The starting design was an 87-residue minibinder against a LuxR family transcriptional regulator from Bacteroidota. All structures and binding effects here were predicted by computation, and none was measured.

Target sequence: MNKIDKKQLKAEFLDSKPLMGVLTIYNRVENKTYIADSLNLTALSNRIRFMLNMGQFDNKNLQADWNQLGEGNFLFENAVIIPFENDKIIDYKRVVHHAATELKSKVSETTSIY

Starting design: GEEEIQVEEIEFLVEKLLKEEKIDKKVGKSVLESIEKLKKAVKKSPQAGKKQLAKQMKKVDKKVDEDTANEIFNEDLILLQILIKNN

In silico complex, binder last:
């Protein structure tokens, strides 16, 4: 199989739609939540966890708590999942961003937001 | 082997992102250059390789949207894991 054929096969396999929506990371010790939206929730979760474990995450308050409390005190959850709709033209970046904004407003009533 | 295949996946991703205008040529060149930086760092230690990936992603995060950064990270992480396994 040449390079072009392998590229085509991998691209076809990767055409499956990842889950999109809103990720929450809940600090159960301090009752604080980090909220972020994504078109690929697994990719976002993996990158945030990697960056936190390397001490390089850009939210300094979350990074400090991660360093002090350790990963085991944080719950990662796909809090909102936005379904893909084949028959419509939808601006999914706007949809997931709006969902995160709404969730932040609701969660902030009972929980500190990072 | 696995390493060369993953380098090709990163090259494919950069080409795709350039065509979609999600990155500019300067970012694309930086991502491609990071391949050799990761190889050199992992030869020193797995931890040096992880630190190099984190450093690269901080730079990428400033230049591209979140979803593009996630795509680049996924492919770079796979390369890092292969390099650590092979060294």
């Amino acid at each position: 199989m040449n390079k072009i054929d392998k590229k085509q096969l991998k691209a076809e396999f990767l055409d499956s739609k990842p889950l999109m929506g809103v990720l929450t990371i809940y600090n159960r010790v301090e009752n604080k939540t980090y909220i972020a939206d994504s078109l690929n929730l697994t990719a976002l979760s993996n990158r945030i966890r990697f960056m936190l474990n390397m001490g390089q995450f850009d939210n300094k308050n979350l990074q400090a708590d991660w360093n002090q409390l350790g990963e085991g005190n944080f719950l990662f959850e796909n809090a909102v999942i936005i379904p893909f709709e084949n028959d419509k033209i939808i601006d999914y970046k706007r949809v997931v961003h709006h969902a995160a904004t709404e969730l932040k407003s609701k969660v902030s009533e009972t929980t500190s937001i990072y | 082997g696995e390493e060369e295949i993953q380098v090709e996946e990163i090259e494919f991703l950069v080409e795709k992102l350039l065509k979609e205008e999600k990155i500019d040529k300067k970012v694309g060149k930086s991502v491609l250059e990071s391949i050799e930086k990761l190889k050199k760092a992992v030869k020193k230690s797995p931890q040096a390789g992880k630190k190099q990936l984190a450093k690269q992603m901080k730079k990428v995060d400033k230049k591209v949207d979140e979803d593009t950064a996630n795509e680049i990270f996924n492919e770079d992480l796979i390369l890092l894991q292969i390099l650590i396994k092979n060294n």

The binder sat on the target through helices 3 and 4. Its K50, L53, F73, L77 and L80 gathered around target F50, while its D61, E66 and N70 made polar contacts with target R47. Each candidate mutated the template, the best binder so far, initially this design.

## Candidate 1

F went to A at position 12, and N to E at position 70. F12 had no steady target contact; N70 packed on target A43 and hydrogen-bonded to target R47. Predicted binding was reduced. A12 made no steady contact either, while E70 hydrogen-bonded to target S38 and the L44 backbone. Losing the arginine bond may have outweighed these gains.

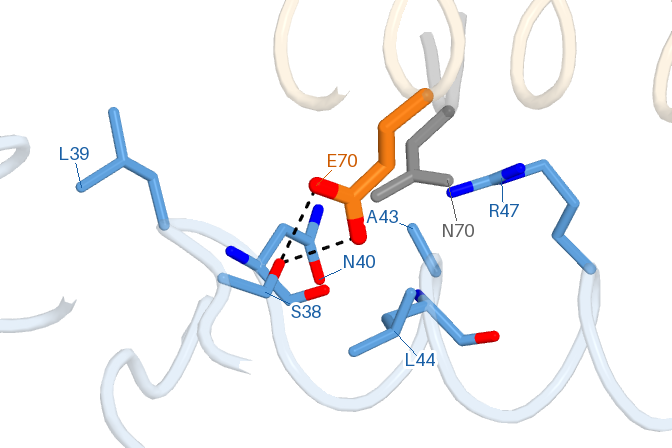
N to E at position 70 near target A43 and R47, with the old side chain gray, the new one orange and target residues blue. Here and below, any dashes link polar atoms that lie close in one sampled model; the description keeps to bonds found in a majority of the models.

## Candidate 2

The mutations were K to D at position 50, which lay against target F50 and M54, and N to D at position 70, a partner of target R47. Predicted binding was greatly reduced, and no reliable pose emerged. Short, charged aspartate probably replaced lysine's long aliphatic stem poorly, though either mutation could have been responsible.

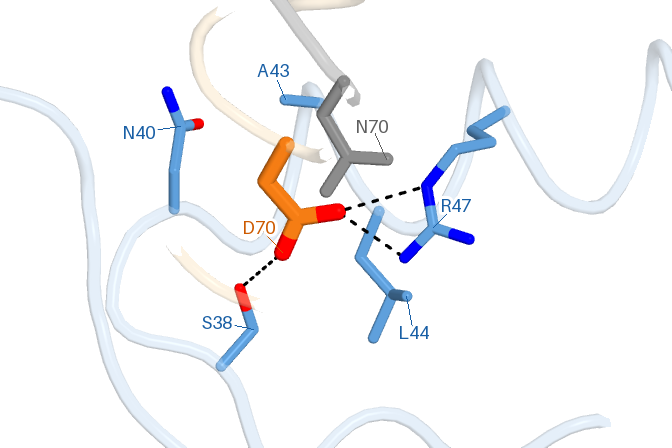
N to D at position 70, with target S38, A43 and R47.

## Candidate 3

D became G at position 67, and F became Q at position 73. D67 hydrogen-bonded to target S38 and the L39 backbone; F73 rested on target N46, R47 and F50. The pair sharply reduced predicted binding, leaving the pose uncertain. Helix 4 had plausibly lost both a polar anchor and an aromatic one.

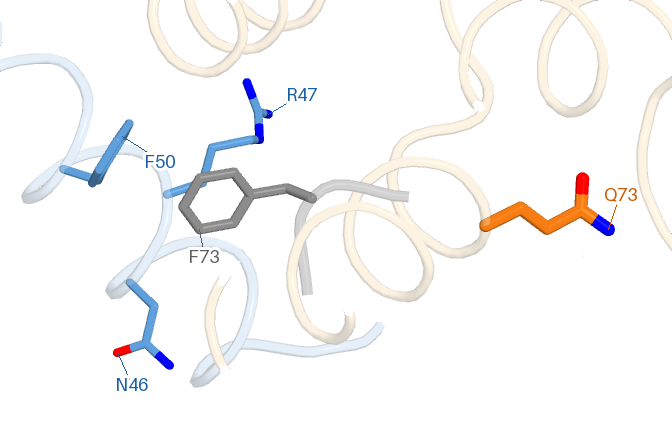
F to Q at position 73, overlaid on the template's pose, with target N46, R47 and F50.

## Candidate 4

This candidate combined E to A at position 8, which had no steady contact, with Q to R at position 47, which grazed target M54. Predicted binding was improved, and it became the template. A8 only brushed target K6, and binder R47 made no steady contact. However, the pose shifted, bringing helix 1 onto the target: binder I5 met target M1 and L9, and binder F12 met target L9. This added hydrophobic patch likely explained the gain.

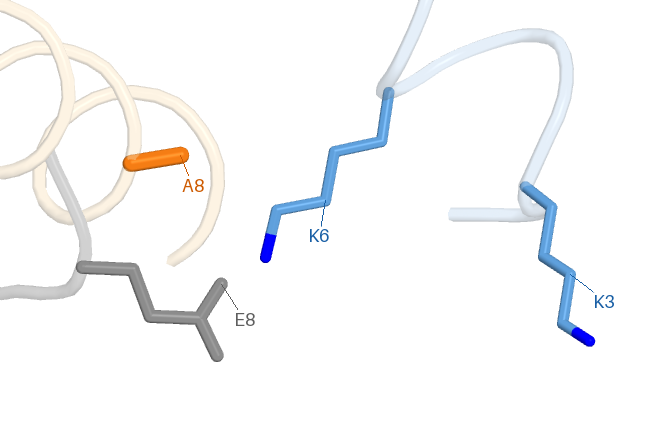
E to A at position 8, with target K3 and K6.

## Candidate 5

E changed to M at position 66, and N to L at position 70. E66 now lacked steady contacts, while N70 still hydrogen-bonded to target R47. The result was reduced predicted binding. Both new side chains packed on that arginine, L70 also on target A43 and L44, but the pose moved and helix 1 lost contacts. Nonpolar packing seemed a poor exchange for the hydrogen bond.

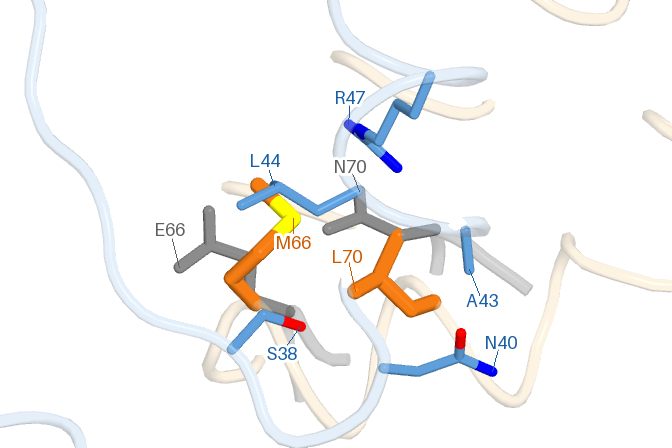
N to L at position 70 and E to M at position 66, with target A43, L44 and R47.

## Candidate 6

E was replaced by R at position 9, and L by F at position 80. E9 packed on target L9; L80 skimmed target F50. Predicted binding was strongly reduced, with no dependable pose. A positive charge near the target's lysine-rich first helix, or crowding at target F50, could have been the cause.

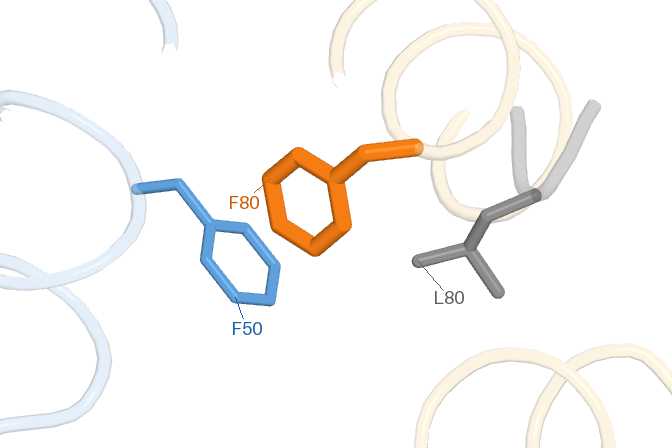
L to F at position 80, overlaid on the template's pose, with target F50.

## Candidate 7

R went to K at position 47, which had no steady contact, and N to H at position 74, which packed on target A43 and hydrogen-bonded to target N46. A large reduction in predicted binding followed. K47 made no steady contact, H74 kept only the A43 packing, and helix 1 lost contacts as the pose shifted. The missing hydrogen bond may have mattered, as may arginine's removal.

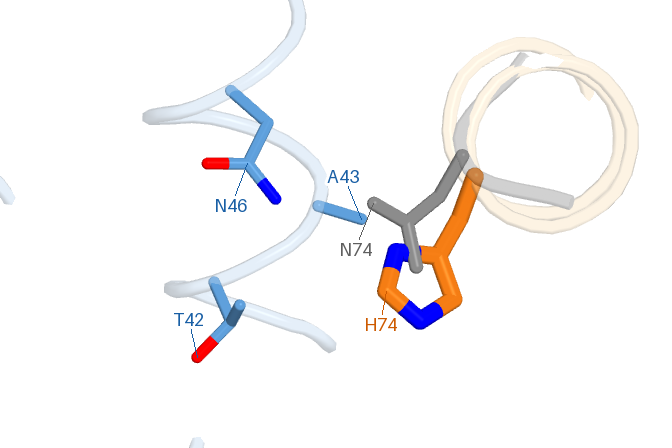
N to H at position 74, with target T42, A43 and N46.

## Candidate 8

The only mutation was D to N at position 67, where aspartate packed on target L39 and hydrogen-bonded to its backbone. Predicted binding was greatly reduced. N67 kept both contacts, yet the pose shifted and helix 1 lost packing on target M1 and F13. The negative charge itself probably mattered, perhaps by attracting nearby target K93.

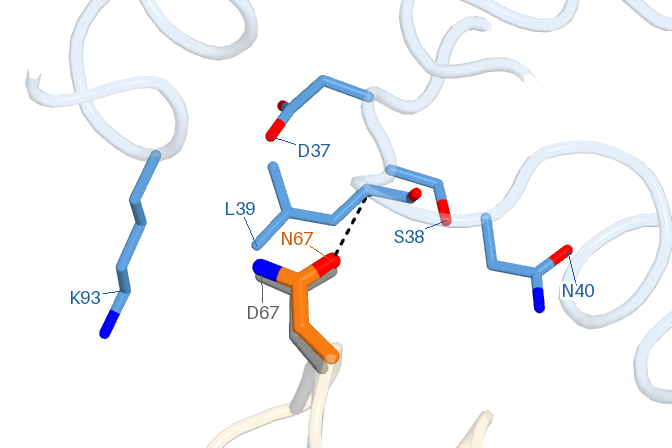
D to N at position 67, with target S38, L39 and K93.

## Candidate 9

Two methionines came in: E to M at position 9, against target L9, and N to M at position 74, against target A43 and N46. Together they reduced predicted binding. M9 additionally reached target F13, but M74 could not keep the hydrogen bond to target N46, the likelier source of the loss.

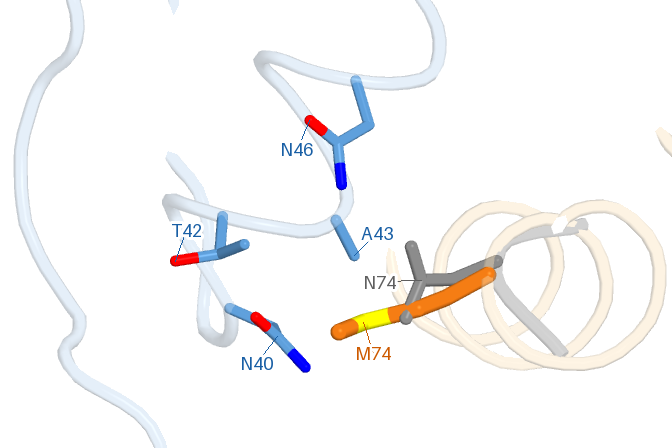
N to M at position 74, with target A43 and N46.

## Candidate 10

E became L at position 9, where glutamate had leaned on target L9. This improved predicted binding and gave a new template. The leucine packed on target L9 and F13, although binder I5 left target M1. A nonpolar side chain apparently suited this patch; methionine had made the same contacts, further implicating position 74 in candidate 9.

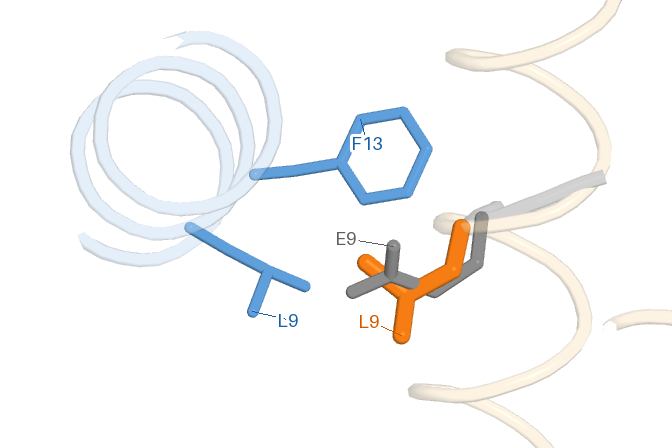
E to L at position 9, with target L9 and F13.

## Candidate 11

E changed to G at position 66, which only grazed target L44. Predicted binding was sharply reduced, and the complex had no convincing pose. So faint a contact did not explain this; glycine may have loosened the start of helix 4, or removed a useful charge near target R47.

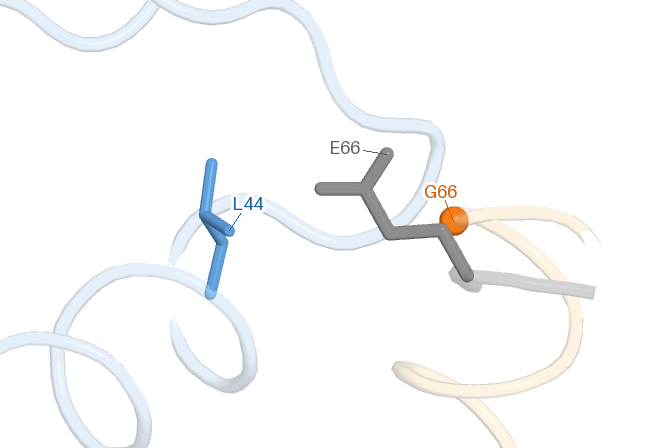
E to G at position 66, with target L44.

## Candidate 12

R reverted to Q at position 47, where arginine had no steady target contact. Predicted binding was heavily reduced. Q47 brushed target M54, the pose shifted, and helix 1 lost packing on target L9 and F13. The binder's arginine thus appeared to favor the pose that engaged helix 1, although its contacts did not show how.

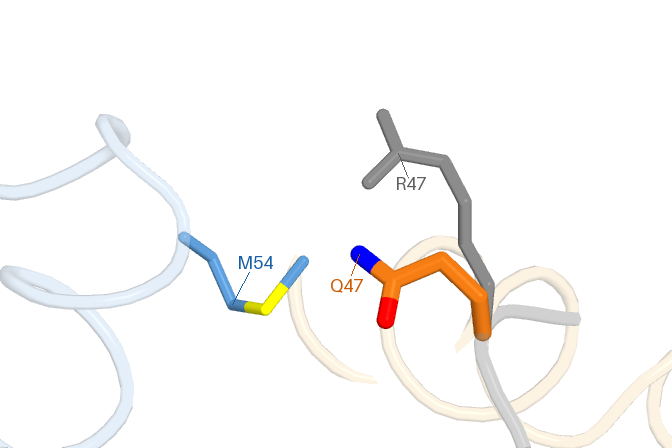
R to Q at position 47, with target M54.

## Candidate 13

R to Q at position 47, still without steady contact in the template, was paired with K to L at position 58, which lightly touched target Q56. Predicted binding was greatly reduced, and no trustworthy pose remained. The reversion alone could have accounted for this, leaving leucine's effect unknown.

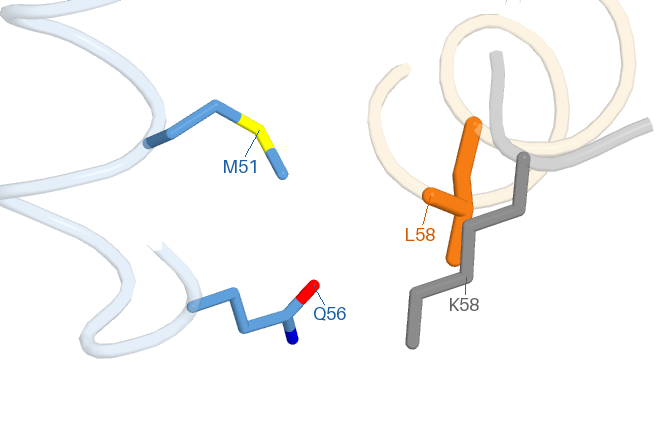
K to L at position 58, overlaid on the template's pose, with target M51 and Q56.

## Candidate 14

D went to K at position 61, and N to D at position 70. Both old residues engaged target R47, D61 by a salt bridge and N70 by a hydrogen bond. The reduction in predicted binding was large, and the pose was unresolved. Lysine may have repelled the arginine, but D70 had also appeared in candidate 2's decline.

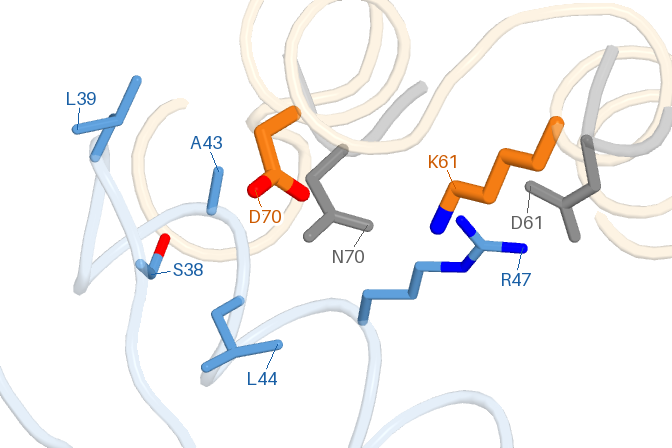
N to D at position 70 and D to K at position 61, overlaid on the template's pose, with target A43, L44 and R47.

## Candidate 15

P became D at position 46, which had no steady contact, and M became Y at position 57, which skimmed target R47. Predicted binding was improved, making this the template. D46 made no steady contact, whereas Y57 hydrogen-bonded to target R47 and packed on it and target M51. Binder K58 gained a hydrogen bond to target Q56, while binder D61 lost its salt bridge. Tyrosine's ring and hydroxyl plausibly suited this mixed surface, though D46 may have contributed.

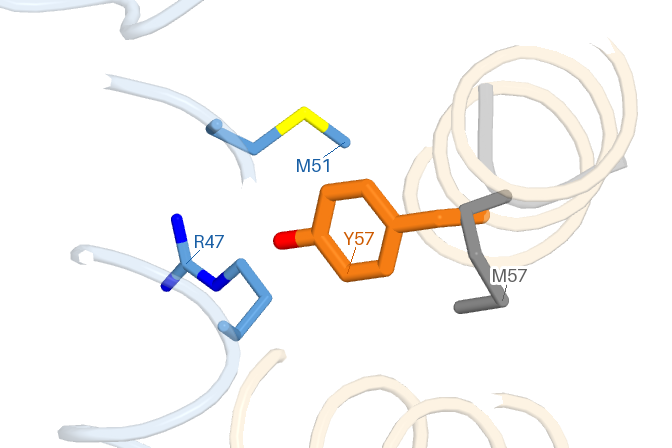
M to Y at position 57, with target R47 and M51.

## Candidate 16

The mutations were F to Y at position 73, packed against target R47 and F50, and N to I at position 74, hydrogen-bonded to target N46. They strongly reduced predicted binding and left no credible pose. Isoleucine could not form asparagine's hydrogen bond, and the added hydroxyl may have fitted poorly.

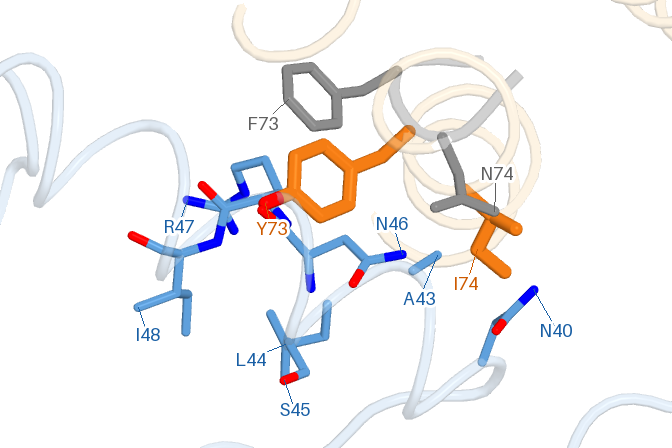
F to Y at position 73 and N to I at position 74, overlaid on the template's pose, with target A43, N46 and R47.

## Candidate 17

I changed to L at position 5, against target L9, and E to S at position 75, against target F13. Predicted binding was essentially unchanged, so the template stayed. L5 kept its packing; S75 lost contact, but binder K16 reached target F13, perhaps compensating.

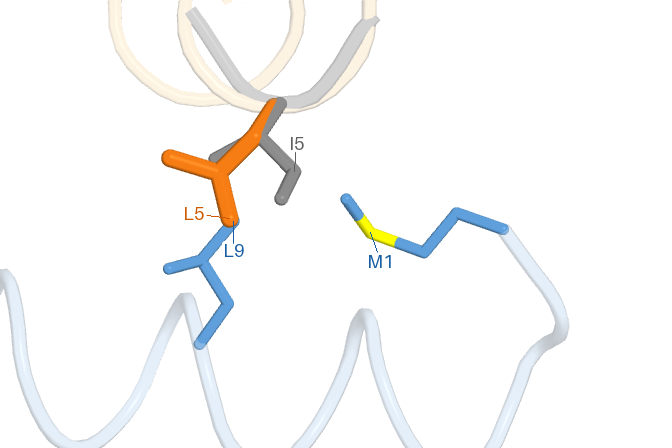
I to L at position 5, with target M1 and L9.

## The best design

Candidate 15 was the best overall, with greatly improved predicted binding over the start and a confidently modelled interface. It carried A8, L9, D46, R47 and Y57.

Final design: GEEEIQVALIEFLVEKLLKEEKIDKKVGKSVLESIEKLKKAVKKSDRAGKKQLAKQYKKVDKKVDEDTANEIFNEDLILLQILIKNN

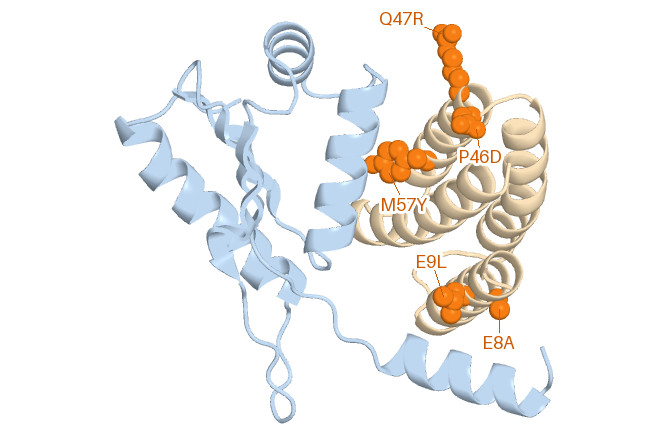
The final complex, with the target pale blue, the binder pale orange and side chains differing from the start as orange spheres.

The predictions favored covering two hydrophobic patches. Target F50 took binder L53, F73, L77, L80 and the stem of K50. Target L9 and F13 took nonpolar side chains from helix 1, with leucine preferred over glutamate at binder position 9, alongside F12, L13 and either isoleucine or leucine at 5.

Between the patches, the predictions favored specific polar partners: binder Y57, E66 and N70 for target R47, binder D67 for the target L39 backbone, and binder N74 for target N46. Arginine at binder position 47 mattered despite lacking steady contact.

The clearest things to avoid were glutamine at binder position 47, glycine at 66 and asparagine at 67, each of which alone greatly reduced predicted binding. Every replacement of binder N70, F73 or N74 also reduced it, though always in company with another mutation.